The starting design is a 90-residue minibinder modelled against the divalent-cation tolerance protein CutA from a Candidatus Poseidoniales archaeon.

Target sequence: MALVLMFTTCPDSAVASELANGTLDAGLAVCILQAPVESLYDWQGKREAEGEVVALFKTSVAKADDLEKWLAENHPYEVPAIIRIGARANESYADWLAEVLEA

Starting binder sequence: GSEEEVIVFREGHIYPVPRSEKGARKLARFLARLLGPYVVRVEVDEEEEVVRLWLDARDLSDEEVAEIIKVVRALARRATAYAVELHIRR

Predicted structure:
Amino acid sequence: MALVLMFTTCPDSAVASELANGTLDAGLAVCILQAPVESLYDWQGKREAEGEVVALFKTSVAKADDLEKWLAENHPYEVPAIIRIGARANESYADWLAEVLEA
Amino acid sequence: GSEEEVIVFREGHIYPVPRSEKGARKLARFLARLLGPYVVRVEVDEEEEVVRLWLDARDLSDEEVAEIIKVVRALARRATAYAVELHIRR
Repeated sequence: MALVLMFTTCPDSAVASELANGTLDAGLAVCILQAPVESLYDWQGKREAEGEVVALFKTSVAKADDLEKWLAENHPYEVPAIIRIGARANESYADWLAEVLEA
Repeated sequence: GSEEEVIVFREGHIYPVPRSEKGARKLARFLARLLGPYVVRVEVDEEEEVVRLWLDARDLSDEEVAEIIKVVRALARRATAYAVELHIRR
């Protein structure tokens, strides 16, 4: 069964939780995983490392466009990374997810 | 009897961040939601390119205030090229 994982990054868990709660309240996602990560990037000629939090939203194909739009409008960054990953889940999990989102 | 502390986050951006009023207003709206119970006032000053936030922190511990400062700093570095002014009443 197809589902969509929506990936974004936040500066810490407080920001990630605020986004997660908003998507749950709006019925746009069912479960949100958060993970602390180390981000590596080049800035001003120097390799930098910065701690941040990944938020991974589980949603249906039907809700994915609305979720992406909601995150783009409500994320505190002007240009947030919001990355959609199409996925296939085991049938019982996908059925449960669809029921929760369509209630 | 209270004291006010003002902290200004002007520099330290991690990446080139667009300088736009719309982005500054996105951040202001997010901060108002995130810090809701403590927010007295939020303003976006387009002319000075500043987001100003006034908090009533009189019932907060030093640790709670430090956590608020930490999250506002993290957002200021990534969310907008506007400066962020944090006014804290303790």

Every structure and effect described here comes from computational prediction, not measurement.

The binder meets the target with a loop and two helices. The loop, from His13 to Ser20, runs past target Tyr41 and Trp43 and reaches target Glu78 and Val79. The first helix lays Phe30 against target Val15, Glu18, Leu19 and Pro76, flanked by hydrogen bonds from Lys26, Arg29 and Arg33. The second helix sets Ala74, Leu75 and Ala79 along target Pro11, Val15, Pro76 and Tyr77, while its Arg77 and Arg78 pair with target Glu50 and Glu52. Each trial mutates the current lead, the best binder so far, and is compared with it.

## Trial 1: positions 16 and 34

In p.Pro16Phe + p.Leu34Phe, the loop proline being replaced rests on target Trp43, and the first-helix leucine on target Glu18. The variant is predicted to perform better than the starting design and becomes the current lead. Phe16 keeps the Trp43 contact, which binder Tyr15 now shares, and Phe34 reaches target Ala14 as well as Glu18. The larger ring may cover the target helix more fully, though neither mutation is tested alone here.

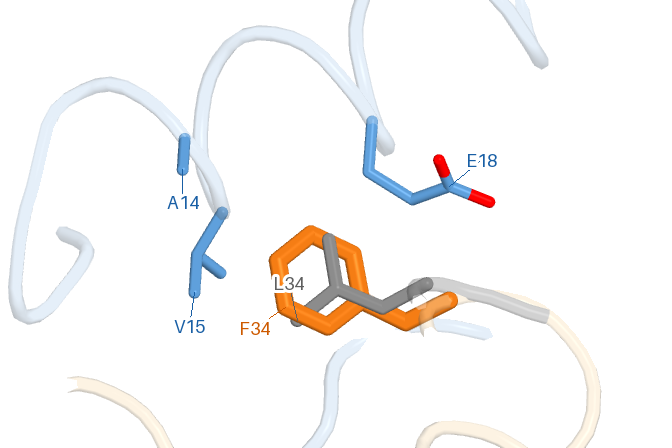
Close-up of p.Leu34Phe by target Ala14, Val15 and Glu18, with the old side chain gray, the new one orange and target residues blue. Dashes in these pictures mark polar contacts in a single prediction; a bond that most other predictions lack is treated as absent in the text.

## Trial 2: positions 26 and 79

The pair p.Lys26His + p.Ala79Ser replaces two residues that lie against target Tyr77. Lys26 also hydrogen-bonds to the target backbone at Ala72, His75 and Tyr77. The variant is predicted to be strongly affinity-lowering and is dropped. It has no reliable placement on the target. Histidine probably cannot match lysine's reach, and serine adds a hydroxyl to a close contact, so either could be responsible.

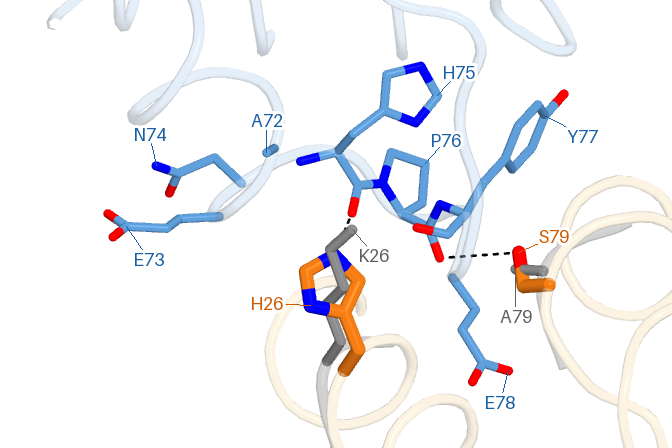
Close-up of p.Lys26His + p.Ala79Ser with the target stretch from Ala72 to Glu78.

## Trial 3: position 75

The mutation p.Leu75Met alters a second-helix leucine nestled among target Pro11, Val15 and Pro76. The predicted change in binding is a decrease, so Leu75 stays. The modelled complex is too uncertain to show new contacts. Methionine is also hydrophobic, which suggests that this patch favors leucine's compact, branched shape in particular.

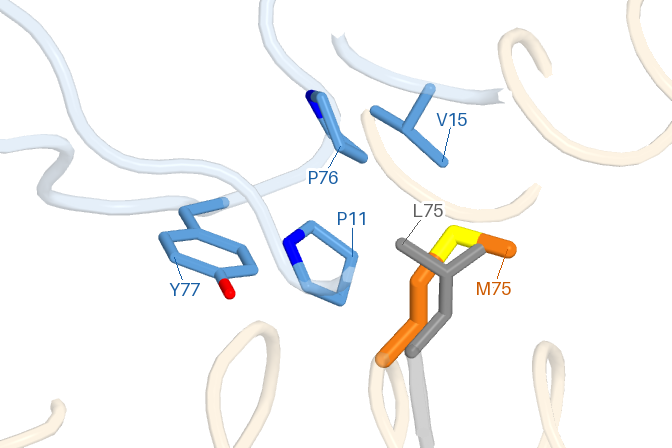
Close-up of p.Leu75Met with target Pro11, Val15, Pro76 and Tyr77.

## Trial 4: position 79

Next, p.Ala79Val enlarges the alanine that sits against target Tyr77. With it in place, predicted binding is far weaker than for the current lead, and Ala79 is kept. No dependable binding geometry emerges. Valine's extra methyl groups may crowd the target loop, and branching so near the backbone is also unfavorable in a helix.

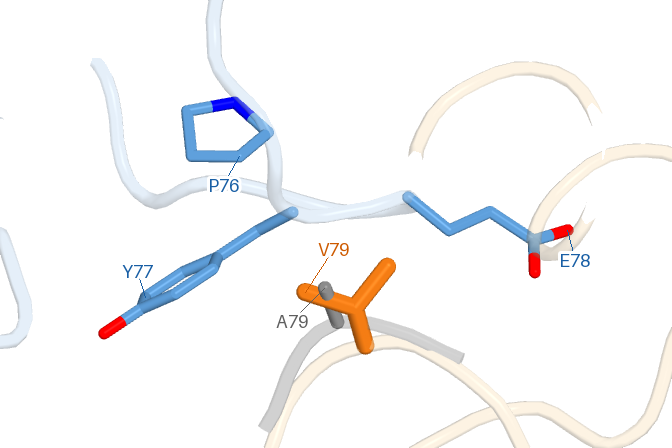
Close-up of p.Ala79Val with target Pro76, Tyr77 and Glu78.

## Trial 5: positions 16 and 33

In p.Phe16Ser + p.Arg33Glu, the outgoing phenylalanine touches target Trp43 and the arginine hydrogen-bonds to target Asn74. Against the target, the variant is predicted to perform worse than the current lead and is set aside. Ser16 makes no consistent contact, and Glu33 puts a negative charge near target Glu18. Repulsion and lost loop packing could both contribute.

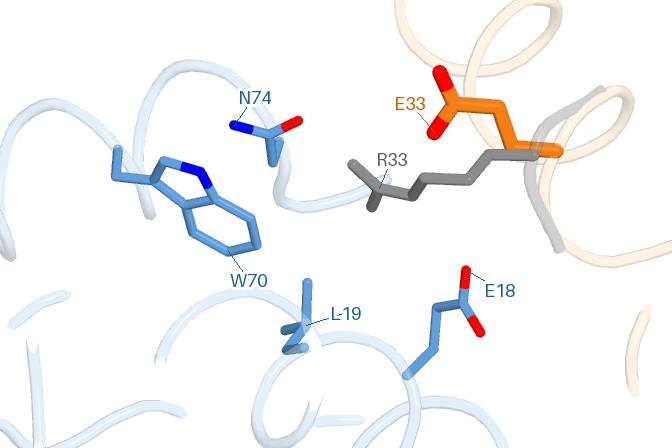
Close-up of p.Arg33Glu with target Glu18, Leu19, Trp70 and Asn74.

## Trial 6: positions 34 and 75

With p.Phe34Leu + p.Leu75Glu, the ring on target Ala14 and Glu18 reverts to leucine, and the leucine on target Pro11, Val15 and Pro76 becomes acidic. The variant is predicted to be sharply affinity-lowering and is discarded. Its position on the target is unresolved. The starting design docks with Leu34, so the likelier cause is a charge forced into a nonpolar patch.

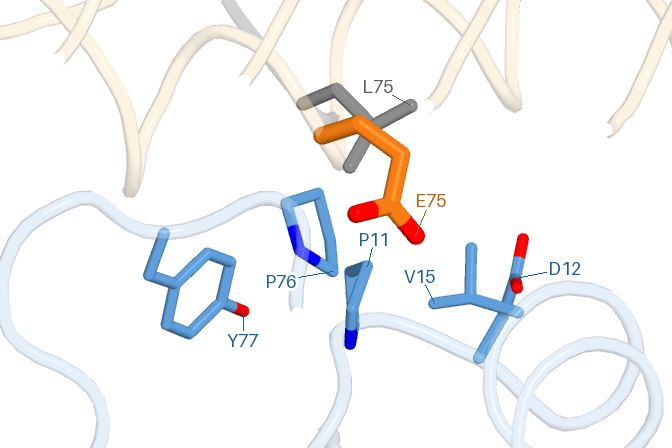
Close-up of p.Leu75Glu, laid onto the earlier design's pose, with target Pro11, Val15 and Pro76.

## Trial 7: positions 77 and 78

The mutations p.Arg77Asp + p.Arg78Tyr remove salt bridges to target Glu50 and Glu52, respectively. Arg78 also touches target Pro11 and Tyr77 and hydrogen-bonds to the backbone of target Gly51. Predicted binding decreases, and both arginines are retained. The new side chains cannot be placed with confidence, but trading positive charges for an acid and a neutral ring plausibly suits this acidic strand poorly.

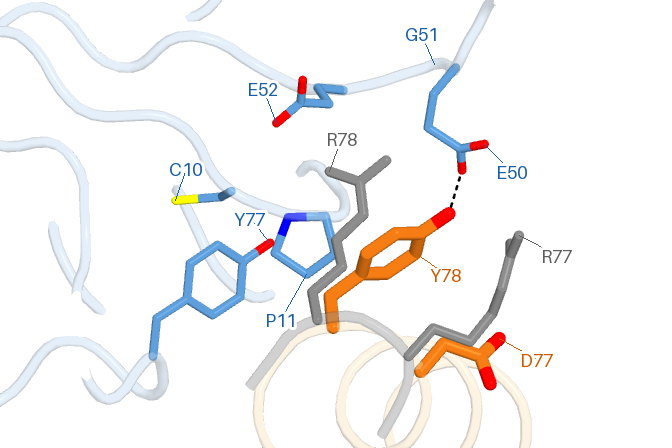
Close-up of p.Arg77Asp + p.Arg78Tyr with target Pro11, Glu50, Glu52 and Tyr77.

## Trial 8: position 71

The mutation p.Val71Thr changes a second-helix valine that only grazes target Asp12 and Val15. With it, binding is predicted to be stronger than for the current lead, and Thr71 is carried forward. The threonine lies against Asp12 and hydrogen-bonds to it. Swapping a methyl for a hydroxyl preserves the shape while giving the aspartate a polar partner, which probably explains the gain.

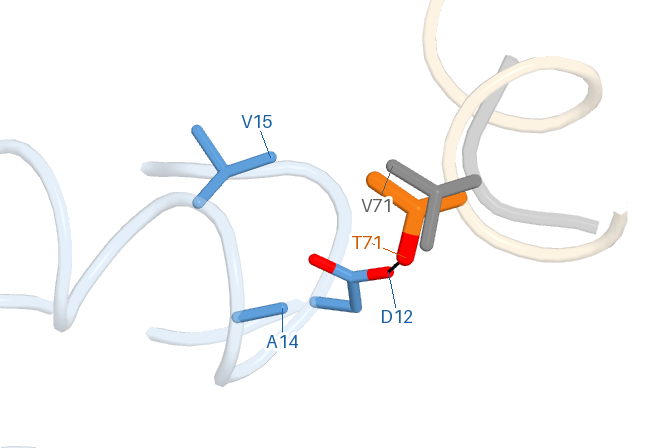
Close-up of p.Val71Thr with target Asp12, Ala14 and Val15.

## Trial 9: position 79

In p.Ala79Leu, the alanine against target Tyr77 gives way to a longer hydrophobic residue. The variant is predicted to perform far worse than the current lead and is rejected. No trustworthy complex results. Leucine suits helices well, so lack of room is the simplest explanation covering both it and valine.

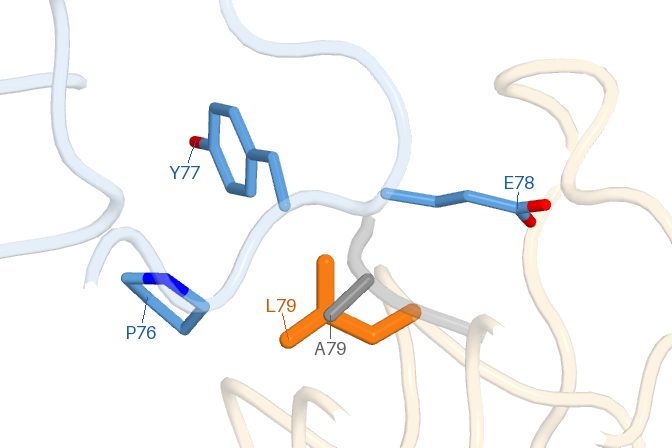
Close-up of p.Ala79Leu with target Pro76, Tyr77 and Glu78.

## Trial 10: positions 15 and 33

The pair p.Tyr15Arg + p.Arg33Tyr replaces a loop tyrosine on target Trp43 and the arginine that hydrogen-bonds to target Asn74, backbone included. It is predicted to be affinity-lowering and is not kept. Arg15 still touches Trp43, while Tyr33 leans on target Glu18 without the bonds to Asn74. Losing those bonds may matter, as may losing the aromatic ring at position 15.

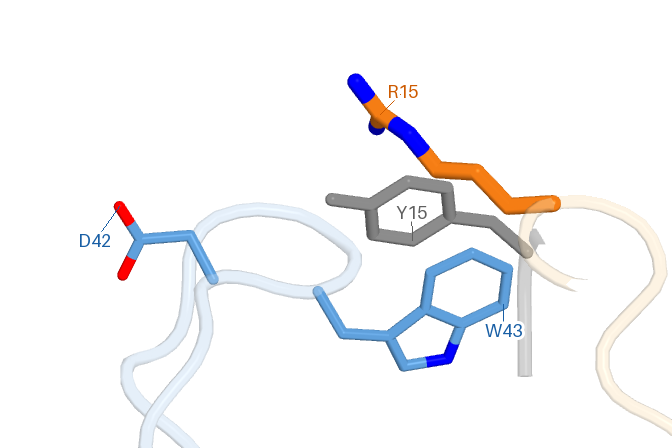
Close-up of p.Tyr15Arg with target Asp42 and Trp43.

## Trial 11: position 74

The mutation p.Ala74Leu extends a second-helix alanine that touches target Pro11. Predicted binding is essentially unchanged, so the current lead stands. Leu74 reaches target Asp12 as well as Pro11. There seems to be room here, but a nonpolar contact with an aspartate may be worth little.

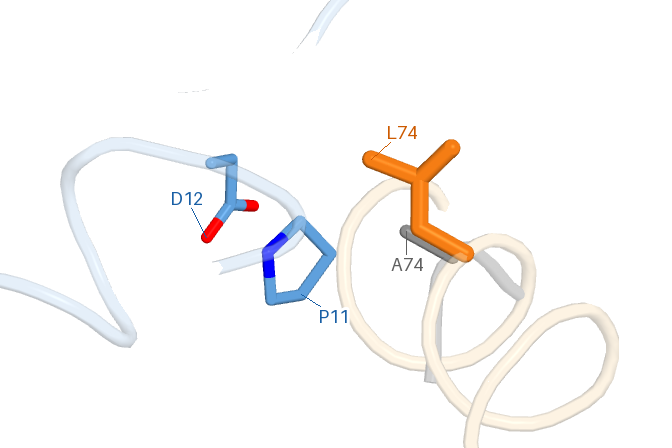
Close-up of p.Ala74Leu with target Pro11 and Asp12.

## Trial 12: positions 14 and 75

In p.Ile14Thr + p.Leu75Lys, the loop isoleucine just brushes target Trp43, while the leucine fills the space among target Pro11, Val15 and Pro76. Binding is predicted to be far weaker than for the current lead, and neither mutation is adopted. The binder has no well-defined placement. Lys75 is the stronger suspect, since methionine and glutamate variants there also fall behind.

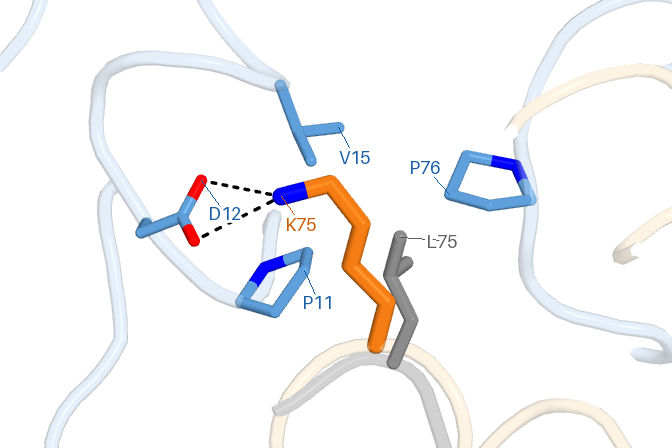
Close-up of p.Leu75Lys with target Pro11, Asp12, Val15 and Pro76.

## Trial 13: position 16

The reversion p.Phe16Pro removes a ring that makes no persistent target contact in the current lead. It is predicted to perform on par with that design, and Phe16 stays. Pro16 rests on target Trp43 as binder Tyr15 leaves it, and binder Ile14 picks up target Tyr41 and Glu50. The loop appears to trade contacts evenly, hinting that Phe34 mattered more in the first trial.

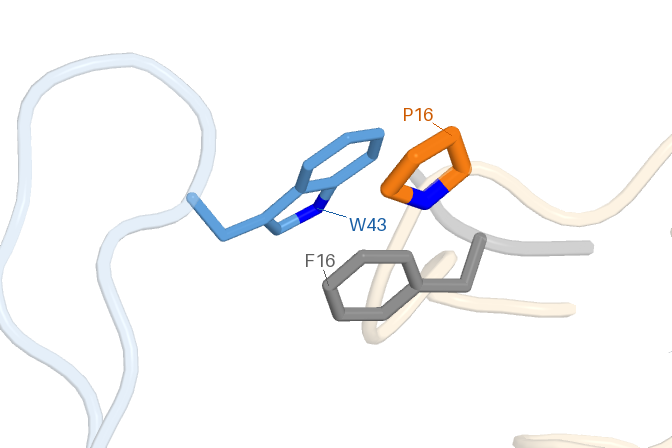
Close-up of p.Phe16Pro with target Trp43.

## Trial 14: positions 14 and 53

With p.Ile14Pro + p.Leu53Ile, the mutations fall on the isoleucine skimming target Trp43 and on a strand leucine with no regular target contact. The variant is predicted to be affinity-enhancing and becomes the current lead. Pro14 settles on Trp43, binder Tyr15 gains target Tyr41, and binder Lys22 and Gly23 engage target Glu78. Proline may steady the loop. Ile53 stays off the interface, but an indirect effect cannot be excluded.

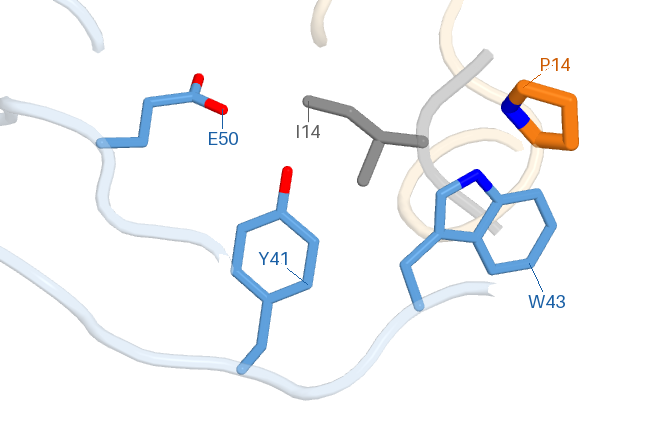
Close-up of p.Ile14Pro with target Tyr41, Trp43 and Glu50.

## Trial 15: positions 18 and 74

The pair p.Pro18Tyr + p.Ala74Leu changes a loop proline on target Glu78 and the alanine on target Pro11. Predicted binding increases, and both mutations are carried forward. Tyr18 lies against target Val79 and Leu74 spans target Pro11 and Asp12, while binder Lys22 and Gly23 let go of Glu78. Leu74 alone made little difference in an earlier lead, which points tentatively to the tyrosine ring covering nonpolar Val79.

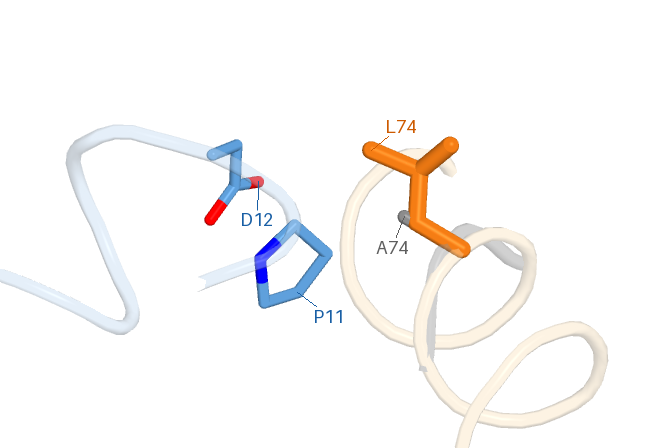
Close-up of p.Ala74Leu with target Pro11 and Asp12.

## Trial 16: positions 30 and 78

In p.Phe30Glu + p.Arg78Lys, the phenylalanine covers target Val15, Glu18 and Pro76, and the arginine bridges target Glu50 and Glu52 while touching target Tyr77. Predicted binding is far weaker than for the current lead, which is retained. The docking is too uncertain to read. Lysine preserves the charge, so an acid on a largely nonpolar patch beside Glu18 seems the greater problem, though the effects are not separated.

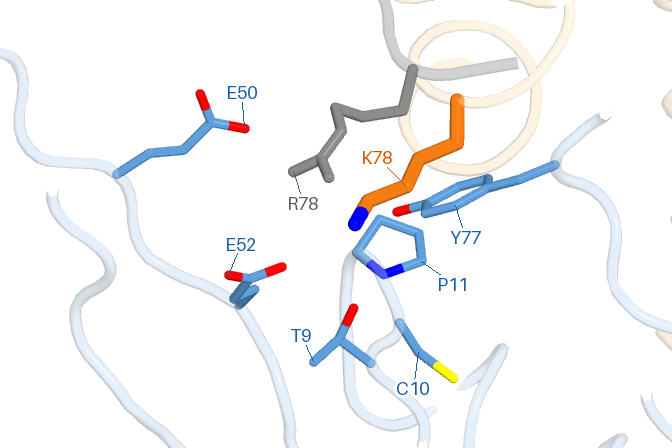
Close-up of p.Arg78Lys, laid onto the earlier design's pose, with target Pro11, Glu50, Glu52 and Tyr77.

## Trial 17: positions 5 and 89

The mutations p.Glu5Leu + p.Arg89Ser replace strand residues that have no lasting contact with the target. The variant is predicted to perform about as well as the current lead and is not taken up. Neither new residue engages the target, consistent with both positions lying outside the interface.

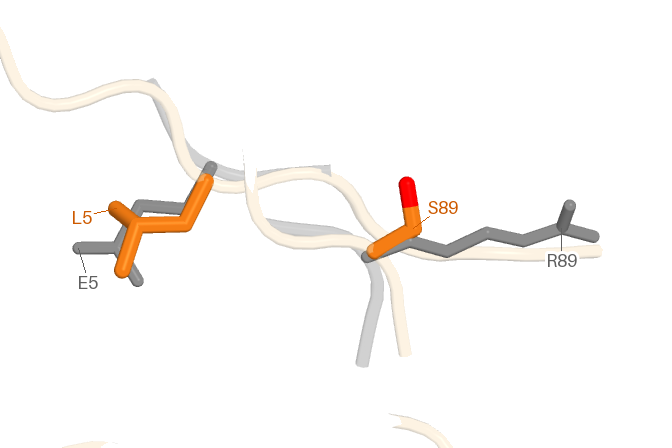
Close-up of p.Glu5Leu + p.Arg89Ser, with no target residue near enough to be drawn.

## Trial 18: positions 16 and 78

In p.Phe16Arg + p.Arg78Met, the phenylalanine now rests on target Tyr41, and the arginine pairs with target Glu50 and Glu52 beside target Tyr77. The variant is predicted to be affinity-lowering, so the current lead stands. Met78 touches Glu50 and Tyr77 but cannot form salt bridges, and binder Arg77 loses a hydrogen bond to Tyr41. A new bridge from Arg16 to Glu52 and a hydrogen bond from binder His13 to Tyr41 apparently do not compensate.

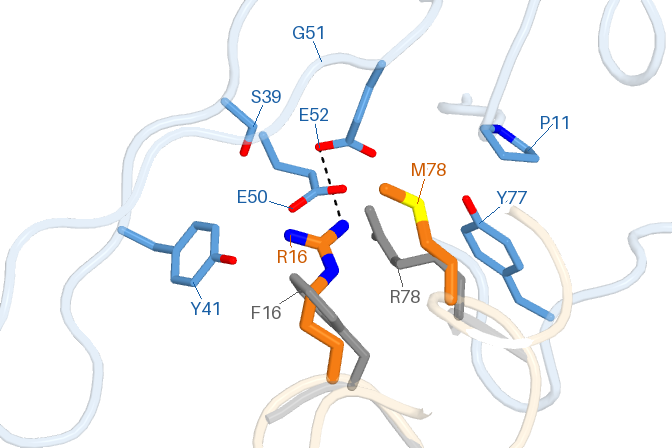
Close-up of p.Phe16Arg + p.Arg78Met with target Tyr41, Glu50, Glu52 and Tyr77.

## The final design

The best design overall comes from trial 15 and carries p.Ile14Pro + p.Pro16Phe + p.Pro18Tyr + p.Leu34Phe + p.Leu53Ile + p.Val71Thr + p.Ala74Leu. It is predicted to bind far better than the starting design, with a confidently modelled interface.

Final binder sequence: GSEEEVIVFREGHPYFVYRSEKGARKLARFLARFLGPYVVRVEVDEEEEVVRIWLDARDLSDEEVAEIIKTVRLLARRATAYAVELHIRR

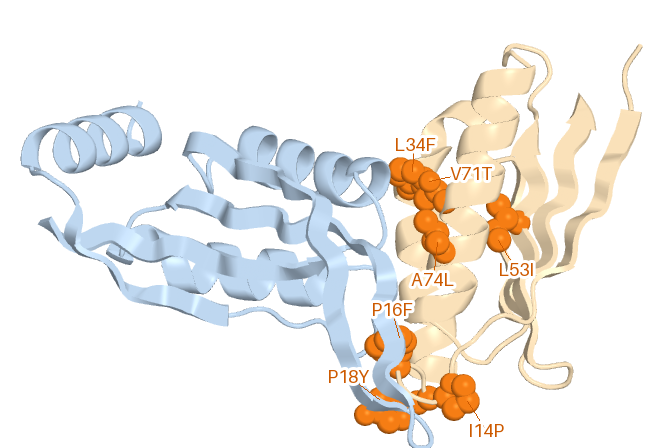
The whole final complex, with the target pale blue, the binder pale orange and side chains that differ from the start as orange spheres.

## What this target wants

The predictions favor a closely fitted hydrophobic center: binder Leu75 and Phe30 over target Pro11, Val15 and Pro76, with a small Ala79 against target Tyr77. Phe34 extends this cover to target Ala14. In the binder loop, they favor rings, with Pro14 and Tyr15 by target Trp43 and Tyr41, and Tyr18 on target Val79. Position 16 accepts phenylalanine or proline.

Around that center, the favored designs meet an acidic rim with positive charges and hydrogen-bond donors. Binder Arg77 and Arg78 face target Glu50 and Glu52, Arg33 meets target Glu18 and Asn74, and Lys26 reaches the backbone of target Ala72, His75 and Tyr77. Thr71, facing target Asp12, is the only gain shown by a mutation on its own; most other preferences rest on paired changes.

The predictions argue against enlarging Ala79, replacing Leu75 even with methionine, putting charges on the hydrophobic center, placing acids near the target's glutamates, or giving up the arginines that face them.